The surface of PirA covered by this antibody Fv was a patch of strands and adjoining loops, with acidic side chains and an exposed phenylalanine on the strands and several arginines in the loops.

PirA sequence: MSNNIKHETDYSHDWTVEPNGGVTEVDSKHTPIIPEVGRSVDIENTGRGELTIQYQWGAPFMAGGWKVAKSHVVQRDETYHLQRPDNAFYHQRIVVINNGASRGFCTIYYH

Starting Fv: VH: EVKLEESGGGLVQPGGSMKLSCVASGFTSSDYYINWVRQSPEKGLEWVAEIKVSSKGDVTYYAESVKGRFTISSDKSKRSVYLQMNNLRAEDTGIYFCSLEIDVYDYWGQGTLVTVSS VL: QAVVTQESALTTSPGETVTLTCRSSTGAISTTRPVNWVQEKPDHLFTGLIGGGNDRVPGVPARFSGSLIGDKAALTITGAQTDDEAIYFCALRSNKRQVFGGGTKLTVL

The two are predicted to dock like this:
């Protein structure tokens, strides 16, 4: 079996992330009765500043707001695989955060 | 006011070595990018190397034409970036500029001439 | 390998609006893959103009603006001045590299 870093995704989507702490939700799943596992994505940073990608989760009724399961700083020109957590969640999302001073850009590949 | 000053250029024979310096001032960011770009009549503007200067460690990238021969480095205390050029070839002749990128803004130095001639 | 294409030369007159364009051979220029613009005046005097597609470098006159026209980046000079006579380069990133166009020589007569 060859190790191929090319992604065999069904689709991708280009996203803009506003500066100064801007947050863009690039994926979400809400299963309030029976918790479910999510999906993995790849992020390509197509802008010139770094971005932060996070897998987040919420308790039933969103008690206590969103909590962070995984976090990674994506450098300019980096493509990074964000592996889904093994956990099942009632609420889950993937966000991209831009703490820089200028608008951020990325492409998300969904698996 | 952002200022960049290159130095260290001159005449060198093929196979020789030379070290360029870039001193950047007039900004407060602790994370920034410095690029070396060279200009020649034959190739126009050609990107050479990049360094991300960061408190978490530097990251470097090189053009394929210089990889293995050129090394970019920084001295954070002096706000300086260096380009060590080894095994120089005639095709490396040009005016070498450093450019500073903070966020999306580019600032350029005045350039330093490198001539590789036998 | 990306090839960046610009007009080789353009001529305008003082007070006129002129638009320079920039196209990439391998990656579409878009709102999420913007370019930077740099001005060269004699003798090899480079000044950054536009970053992130449309953000003017501090100190750059407001007559310079960046935009997207289809799959091309555009630099527009609204009310050109005689001292805008220069060579204008666009730059983009592709595959961890910075790639420059061949430059557009703008003549203002």
């Amino acid at each position: 079996m060859s190790n191929n870093i090319k992604h065999e995704t069904d689709y991708s989507h280009d996203w803009t992330v506003e500066p100064n702490g801007g947050v863009t939700e690039v994926d979400s799943k809400h299963t309030p009765i029976i918790p479910e596992v999510g999906r993995s994505v790849d992020i390509e940073n197509t802008g010139r500043g770094e971005l932060t990608i996070q897998y987040q989760w919420g308790a039933p009724f969103m008690a206590g707001g969103w909590k962070v399961a995984k976090s990674h700083v994506v450098q300019r020109d980096e493509t990074y695989h964000l592996q889904r957590p093994d956990n099942a969640f009632y609420h889950q999302r993937i966000v991209v955060i831009n703490n820089g001073a200028s608008r951020g850009f990325c492409t998300i590949y969904y698996h | 006011e952002v200022k960049l000053e290159e130095s260290g250029g001159g005449l060198v024979q093929p196979g020789g070595s030379m070290k360029l310096s870039c001193v950047a001032s007039g900004f407060t960011s602790s994370d920034y990018y410095i690029n070396w770009v060279r200009q020649s009549p034959e190739k126009g503007l050609e990107w050479v190397a990049e360094i991300k200067v960061s408190s978490k460690g530097d990251v470097t990238y090189y053009a394929e034409s210089v990889k293995g021969r050129f090394t970019i480095s920084s001295d954070k205390s002096k706000r300086s970036v260096y380009l060590q050029m080894n095994n120089l070839r005639a095709e490396d002749t040009g005016i070498y500029f450093c450019s500073l990128e903070i966020d999306v803004y580019d600032y350029w130095g005045q350039g330093t001439l490198v001539t590789v001639s036998s | 390998q990306a090839v960046v294409t610009q007009e080789s030369a353009l001529t305008t007159s003082p007070g006129e609006t002129v638009t320079l364009t920039c196209r990439s051979s391998t990656g579409a220029i878009s709102t999420t893959r913007p370019v930077n613009w740099v001005q060269e005046k004699p003798d090899h005097l480079f000044t950054g103009l536009i970053g992130g597609g449309n953000d003017r470098v501090p100190g750059v006159p407001a007559r310079f603006s960046g935009s997207l026209i289809g799959d091309k980046a555009a630099l527009t000079i609204t009310g050109a001045q005689t001292d805008d006579e220069a060579i204008y380069f666009c730059a983009l990133r592709s595959n961890k590299r910075q790639v420059f166009g061949g430059g557009t020589k703008l003549t203002v007569l």

All structures and binding outcomes here were computational estimates, and none was measured. Numbering runs sequentially along each chain rather than following an antibody scheme. Each trial was compared with the parent sequence, meaning the best design up to that point.

Trial 1 was VH Y33K, in CDR-H1, and its predicted effect was strongly negative. The tyrosine had rested against PirA R76, whereas the lysine variant could not be placed reliably on the target. Trading an aromatic ring for a positive charge beside an arginine probably replaced useful packing with repulsion.

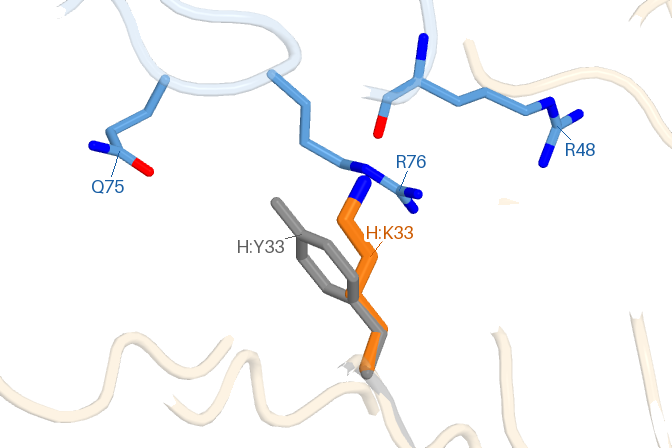
VH Y33K laid onto the parent pose, with the old side chain gray, the new one orange, and PirA R48, Q75 and R76 blue. Dashes in these pictures mark polar contacts in a single prediction; the text follows the consensus of the predictions, so the two can differ.

Trial 2, VL R93K in CDR-L3, had a neutral predicted effect and was not kept. The arginine had formed a salt bridge with PirA D77 while lying against the like-charged R48 and R76. Of those partners, lysine retained only R48, and the pose shifted, with VH E50 gaining a salt bridge to PirA R48 and VH K52 losing one to PirA E50. Gains and losses may have cancelled.

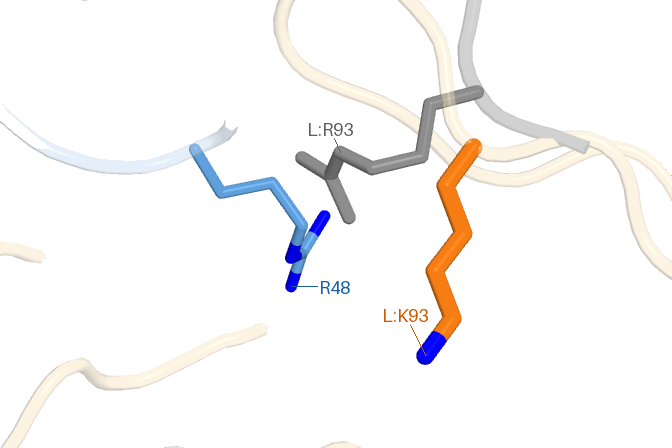
VL R93K beside PirA R48, with the old binder laid onto the new pose.

For trial 3, VL T32L in CDR-L1, the predicted effect was negative. Threonine had fitted against PirA D14 and F105, with a backbone hydrogen bond to T46. Leucine yielded no dependable pose, perhaps because a larger, purely hydrophobic group suited this partly polar spot poorly.

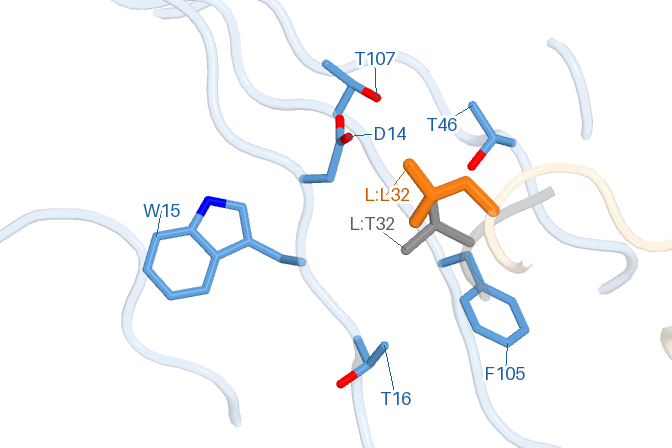
VL T32L among PirA residues including D14, T46 and F105.

Trial 4 made the swap VH Y33Q, with a strongly negative predicted effect. The ring's contact with PirA R76 gave way to an uncertain binding mode. Since glutamine is uncharged, loss of the aromatic face was a likelier common explanation for this and the lysine result than repulsion alone.

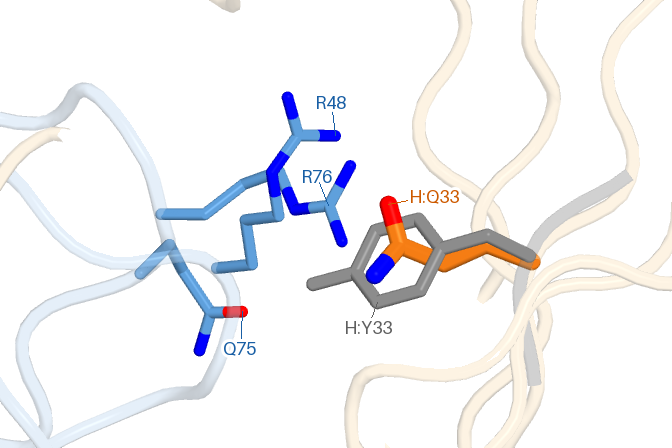
VH Y33Q laid onto the parent pose, near PirA R48, Q75 and R76.

In trial 5, VH D103V in CDR-H3 left the prediction essentially unchanged, so the parent sequence stayed. Aspartate had touched PirA S102, and valine touched both A101 and S102. In this pose, the negative charge apparently contributed little.

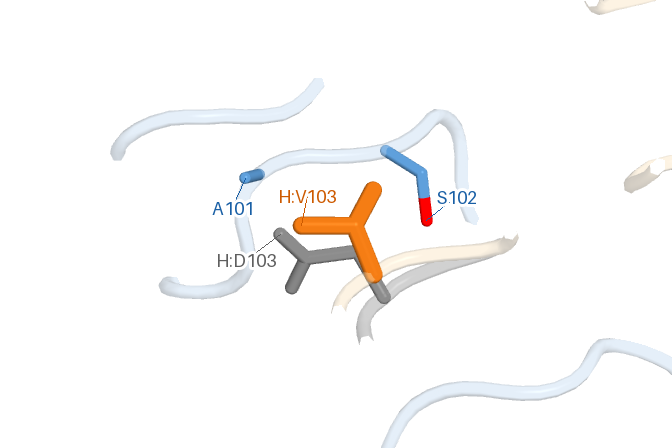
VH D103V next to PirA A101 and S102.

Trial 6 introduced VH E101W, also in CDR-H3, and the predicted effect was negative. Glutamate had made a salt bridge with PirA R76, and no trustworthy pose emerged with tryptophan. An aromatic ring can stack on arginine, but here it seemed a poor substitute for an opposite charge.

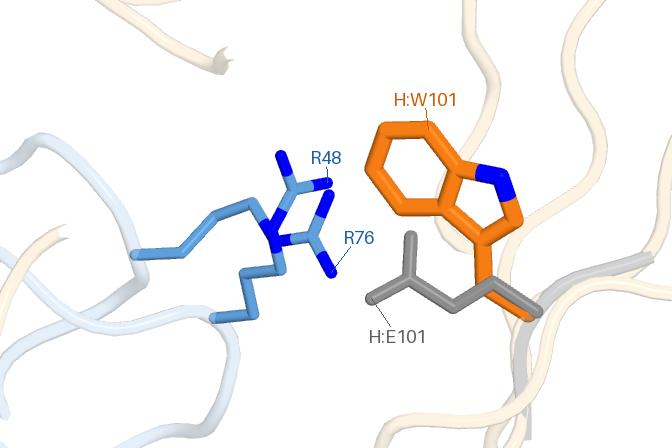
VH E101W laid onto the parent pose, with PirA R48 and R76.

Trial 7 was VH Y33W, whose predicted effect was positive, and it entered the parent sequence. Tryptophan lay against PirA R76 as tyrosine had, while VL Q98 gained a hydrogen bond to PirA R48. The broader indole ring plausibly gave the flat, charged end of R76 a better resting surface, consistent with the poor showing of lysine and glutamine.

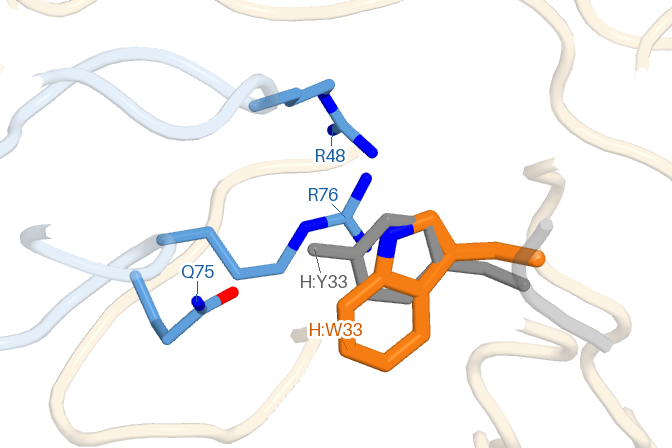
VH Y33W alongside PirA R48, Q75 and R76.

In trial 8, VL G53I in CDR-L2 had a positive predicted effect and was carried forward. Neither glycine nor isoleucine made a steady target contact in this comparison, so direct contacts did not explain the gain. Elsewhere, PirA R48 became more engaged: VH W33 hydrogen-bonded to its backbone, VH E101 pressed against it, and the VH D103 backbone hydrogen-bonded to it. Its close approach to the like-charged VL R93 disappeared, as did hydrogen bonds to PirA Q75 and T107. The swap may have acted indirectly, through how the loops settled.

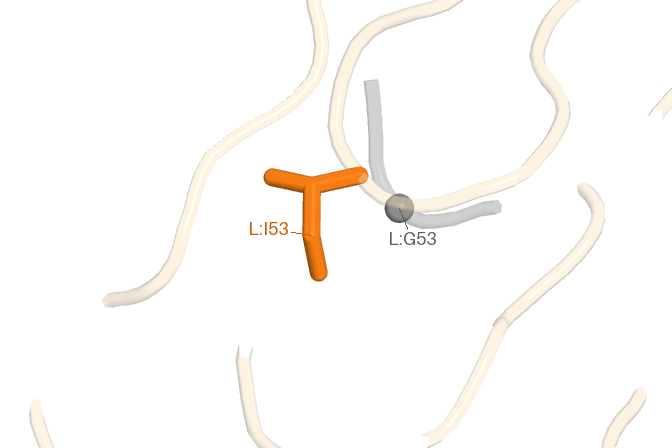
VL G53I with the old binder laid onto the new pose and no PirA residue close enough to draw.

The predicted effect of trial 9, VH E101F, was strongly negative. By then, the glutamate formed salt bridges with both PirA R48 and R76. Phenylalanine still touched R48 but could form neither bridge, and VH W33 moved off PirA R76 toward R48 and S102. Together with the tryptophan result, this suggested that the position needed an acid.

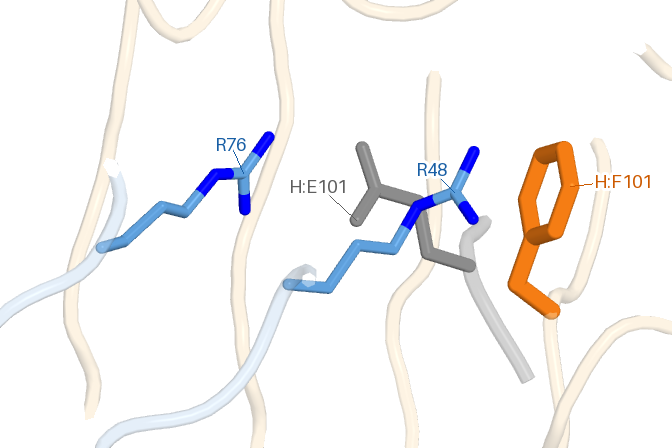
VH E101F with PirA R48 and R76.

Trial 10, VH K52Y in CDR-H2, gave a negative predicted effect. Lysine had only grazed PirA E50, and tyrosine brushed PirA N99, G100 and A101 in a shifted pose. Despite some new contacts, VH E101 lost its salt bridge to PirA R76, and VH W33 and D103 lost their hydrogen bonds with PirA R48. The cost probably came from this wider rearrangement.

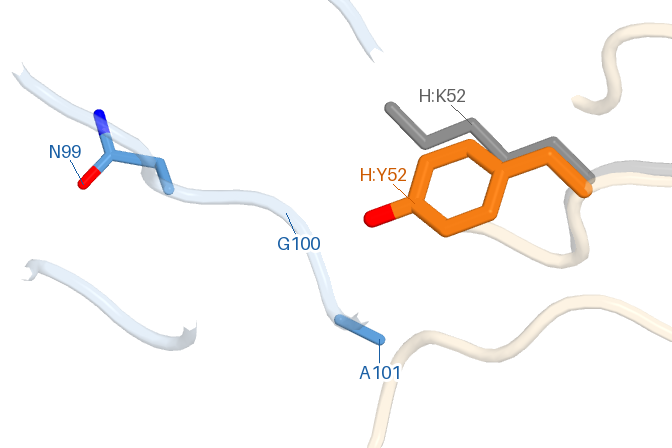
VH K52Y near PirA N99, G100 and A101, with the old binder laid onto the new pose.

Trial 11 combined VH D103Q + VL R33H, for a strongly negative predicted effect. Unlike in trial 5, VH D103 now had a salt bridge to PirA R103, plus hydrogen bonds involving R48, S102 and R103. VL R33, in CDR-L1, had paired with PirA E44 and leaned on T46. The variant had no reliable pose. Removing two complementary charges was a plausible cause, but neither swap could be blamed individually.

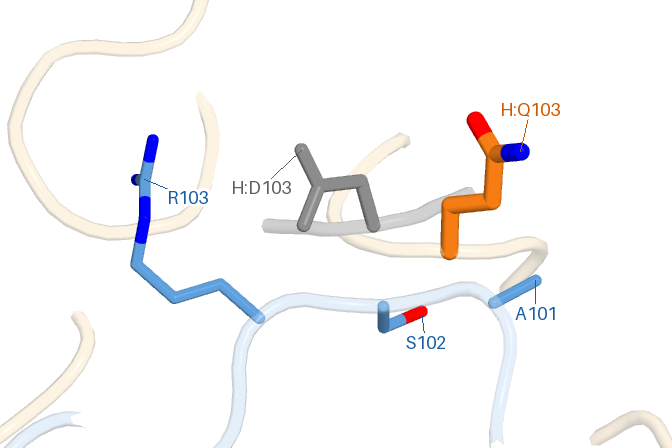
VH D103Q beside PirA A101, S102 and R103.

With VH D106E in trial 12, the predicted effect was strongly negative. This CDR-H3 aspartate had formed a salt bridge with PirA R48, and the glutamate variant's placement was uncertain. Because the charge was preserved, the extra methylene presumably upset the bridge geometry or the loop's shape.

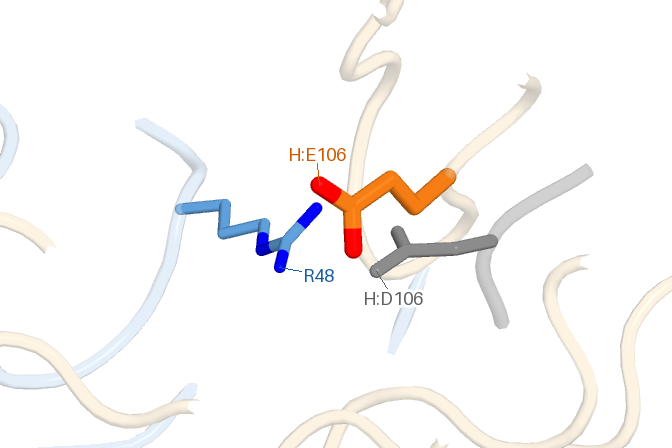
VH D106E next to PirA R48.

Trial 13 paired VL T32R + VL Q98N; the predicted effect was positive, and both joined the parent sequence. VL R32 stayed against PirA D14 but gave up threonine's hydrogen bonds to D14 and T46 and its contact with F105. In CDR-L3, N98 lightly touched PirA R76, whereas Q98 had by then lacked a steady partner. VH D103 also lost its packing against PirA R103. An arginine near the acidic D14 might have helped electrostatically, but no salt bridge appeared there, and the contacts neither explained the gain nor singled out one swap.

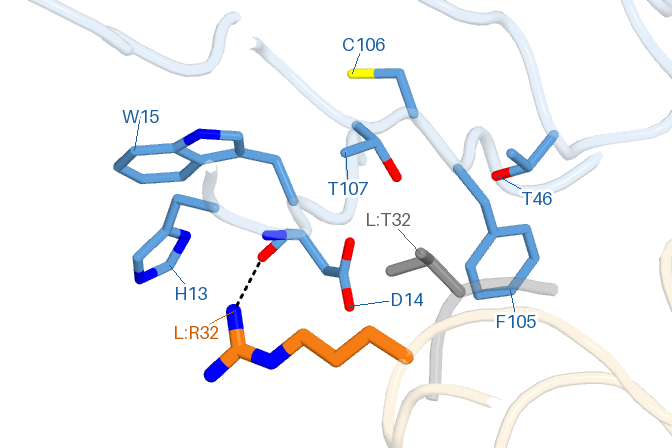
VL T32R among PirA residues including D14, T46 and F105.

In trial 14, VH W33Y + VL S30T produced a strongly negative predicted effect. The tryptophan had covered PirA R76, and the CDR-L1 serine had hydrogen-bonded to PirA D14. No convincing pose remained. The smaller ring, threonine's added methyl group, or both could have been responsible.

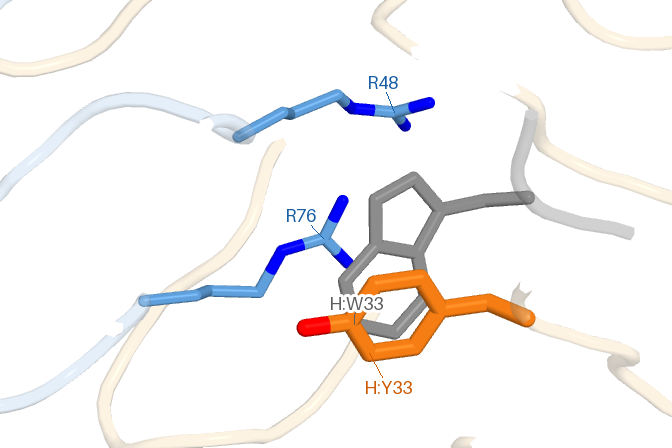
VH W33Y with PirA R48 and R76.

Trial 15 was VH W33Y + VH I34M, and its predicted effect was strongly negative. Tyrosine still met PirA R76, and neither residue at VH position 34 had a steady target contact. However, the pose shifted. VH E50 and K52 gained salt bridges, while VH D103 lost its bridge to PirA R103 and its hydrogen bonds with R48 and R103. The new CDR-H2 contacts apparently could not make up for those lost from CDR-H3.

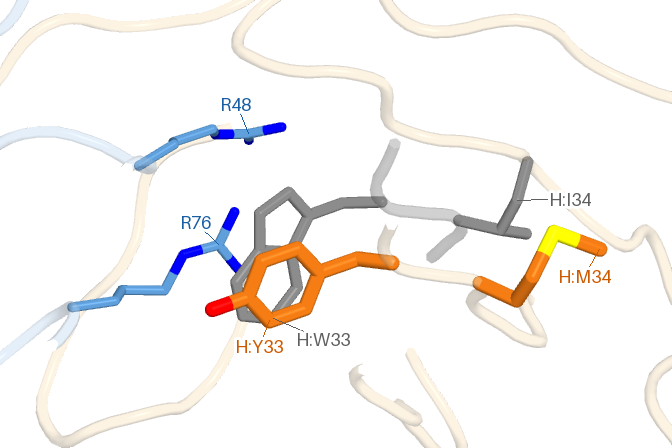
VH W33Y + VH I34M, shown with PirA R48 and R76.

Trial 16 made VH I34M alone, which was neutral in its predicted effect and was not retained. Neither side chain at this CDR-H1 position consistently reached PirA. That pointed to VH W33Y as the likely source of the preceding loss, although an interaction between the two swaps remained possible.

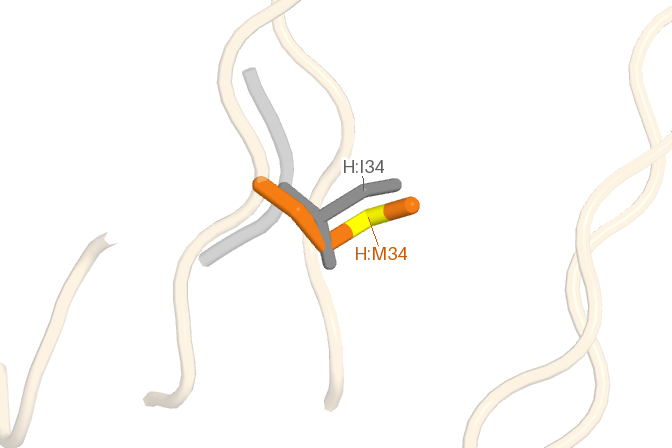
VH I34M, with no PirA residue near enough to draw.

For trial 17, VH V104A in CDR-H3, the predicted effect was strongly negative. Valine had nestled against PirA R103 and F105, while alanine made only a backbone hydrogen bond to S102. The pose moved, VH D103 lost its bonds to PirA R48 and R103, and VH D31 and E50 ended up near the like-charged PirA E50 and D77, respectively. Valine's branched side chain probably helped seat the loop for its polar contacts.

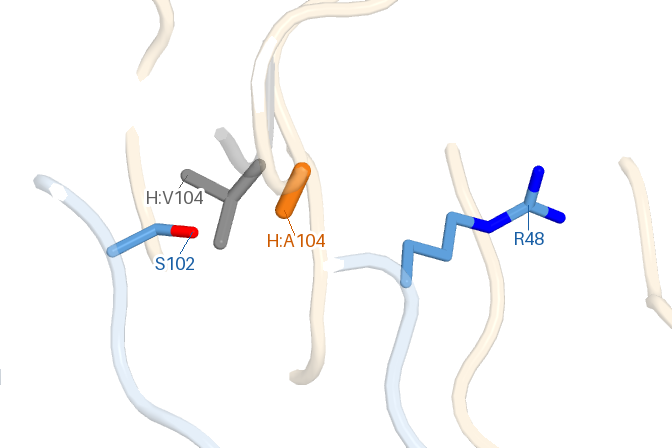
VH V104A near PirA R48 and S102, with the old binder laid onto the new pose.

The best design overall came from trial 13 and carried VH Y33W + VL T32R + VL G53I + VL Q98N. Its predicted binding was far better than that of the starting Fv, and its interface was modelled with confidence.

Final Fv: VH: EVKLEESGGGLVQPGGSMKLSCVASGFTSSDYWINWVRQSPEKGLEWVAEIKVSSKGDVTYYAESVKGRFTISSDKSKRSVYLQMNNLRAEDTGIYFCSLEIDVYDYWGQGTLVTVSS VL: QAVVTQESALTTSPGETVTLTCRSSTGAISTRRPVNWVQEKPDHLFTGLIGGINDRVPGVPARFSGSLIGDKAALTITGAQTDDEAIYFCALRSNKRNVFGGGTKLTVL

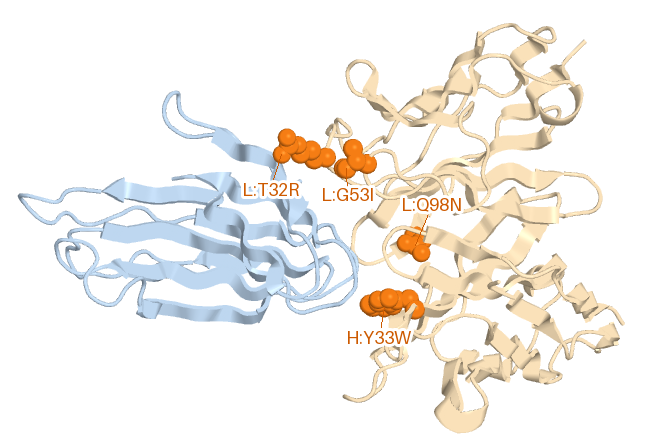
The whole final complex, with PirA pale blue, the Fv pale orange, and side chains that differ from the start as orange spheres.

Taken together, the predictions favored an acidic CDR-H3 facing PirA's loop arginines: VH E101 paired with R48 and R76, VH D106 with R48, and VH D103 with R103. They also favored a broad aromatic at VH position 33, with tryptophan the best of those tried against PirA R76, and a branched hydrophobic side chain at VH position 104 against PirA R103 and F105.

On the VL side, the favored design matched charges too, with VL R33 meeting PirA E44, VL R93 meeting PirA D77 and VL D55 meeting PirA R103. VL S30 and R32 engaged PirA D14, while the nonpolar VL P34 and, in the final model, VL I53 lay against PirA F105. Several of these roles rested on modelled contacts without an isolated swap to test them.

The predictions argued against losing the ring at VH 33, replacing the acid at VH 101 with an aromatic, lengthening VH D106 or trimming VH V104, and against tyrosine at VH 52 or leucine at VL 32. Around PirA's arginines, they favored acids of suitable reach, supported by close aromatic and hydrophobic packing.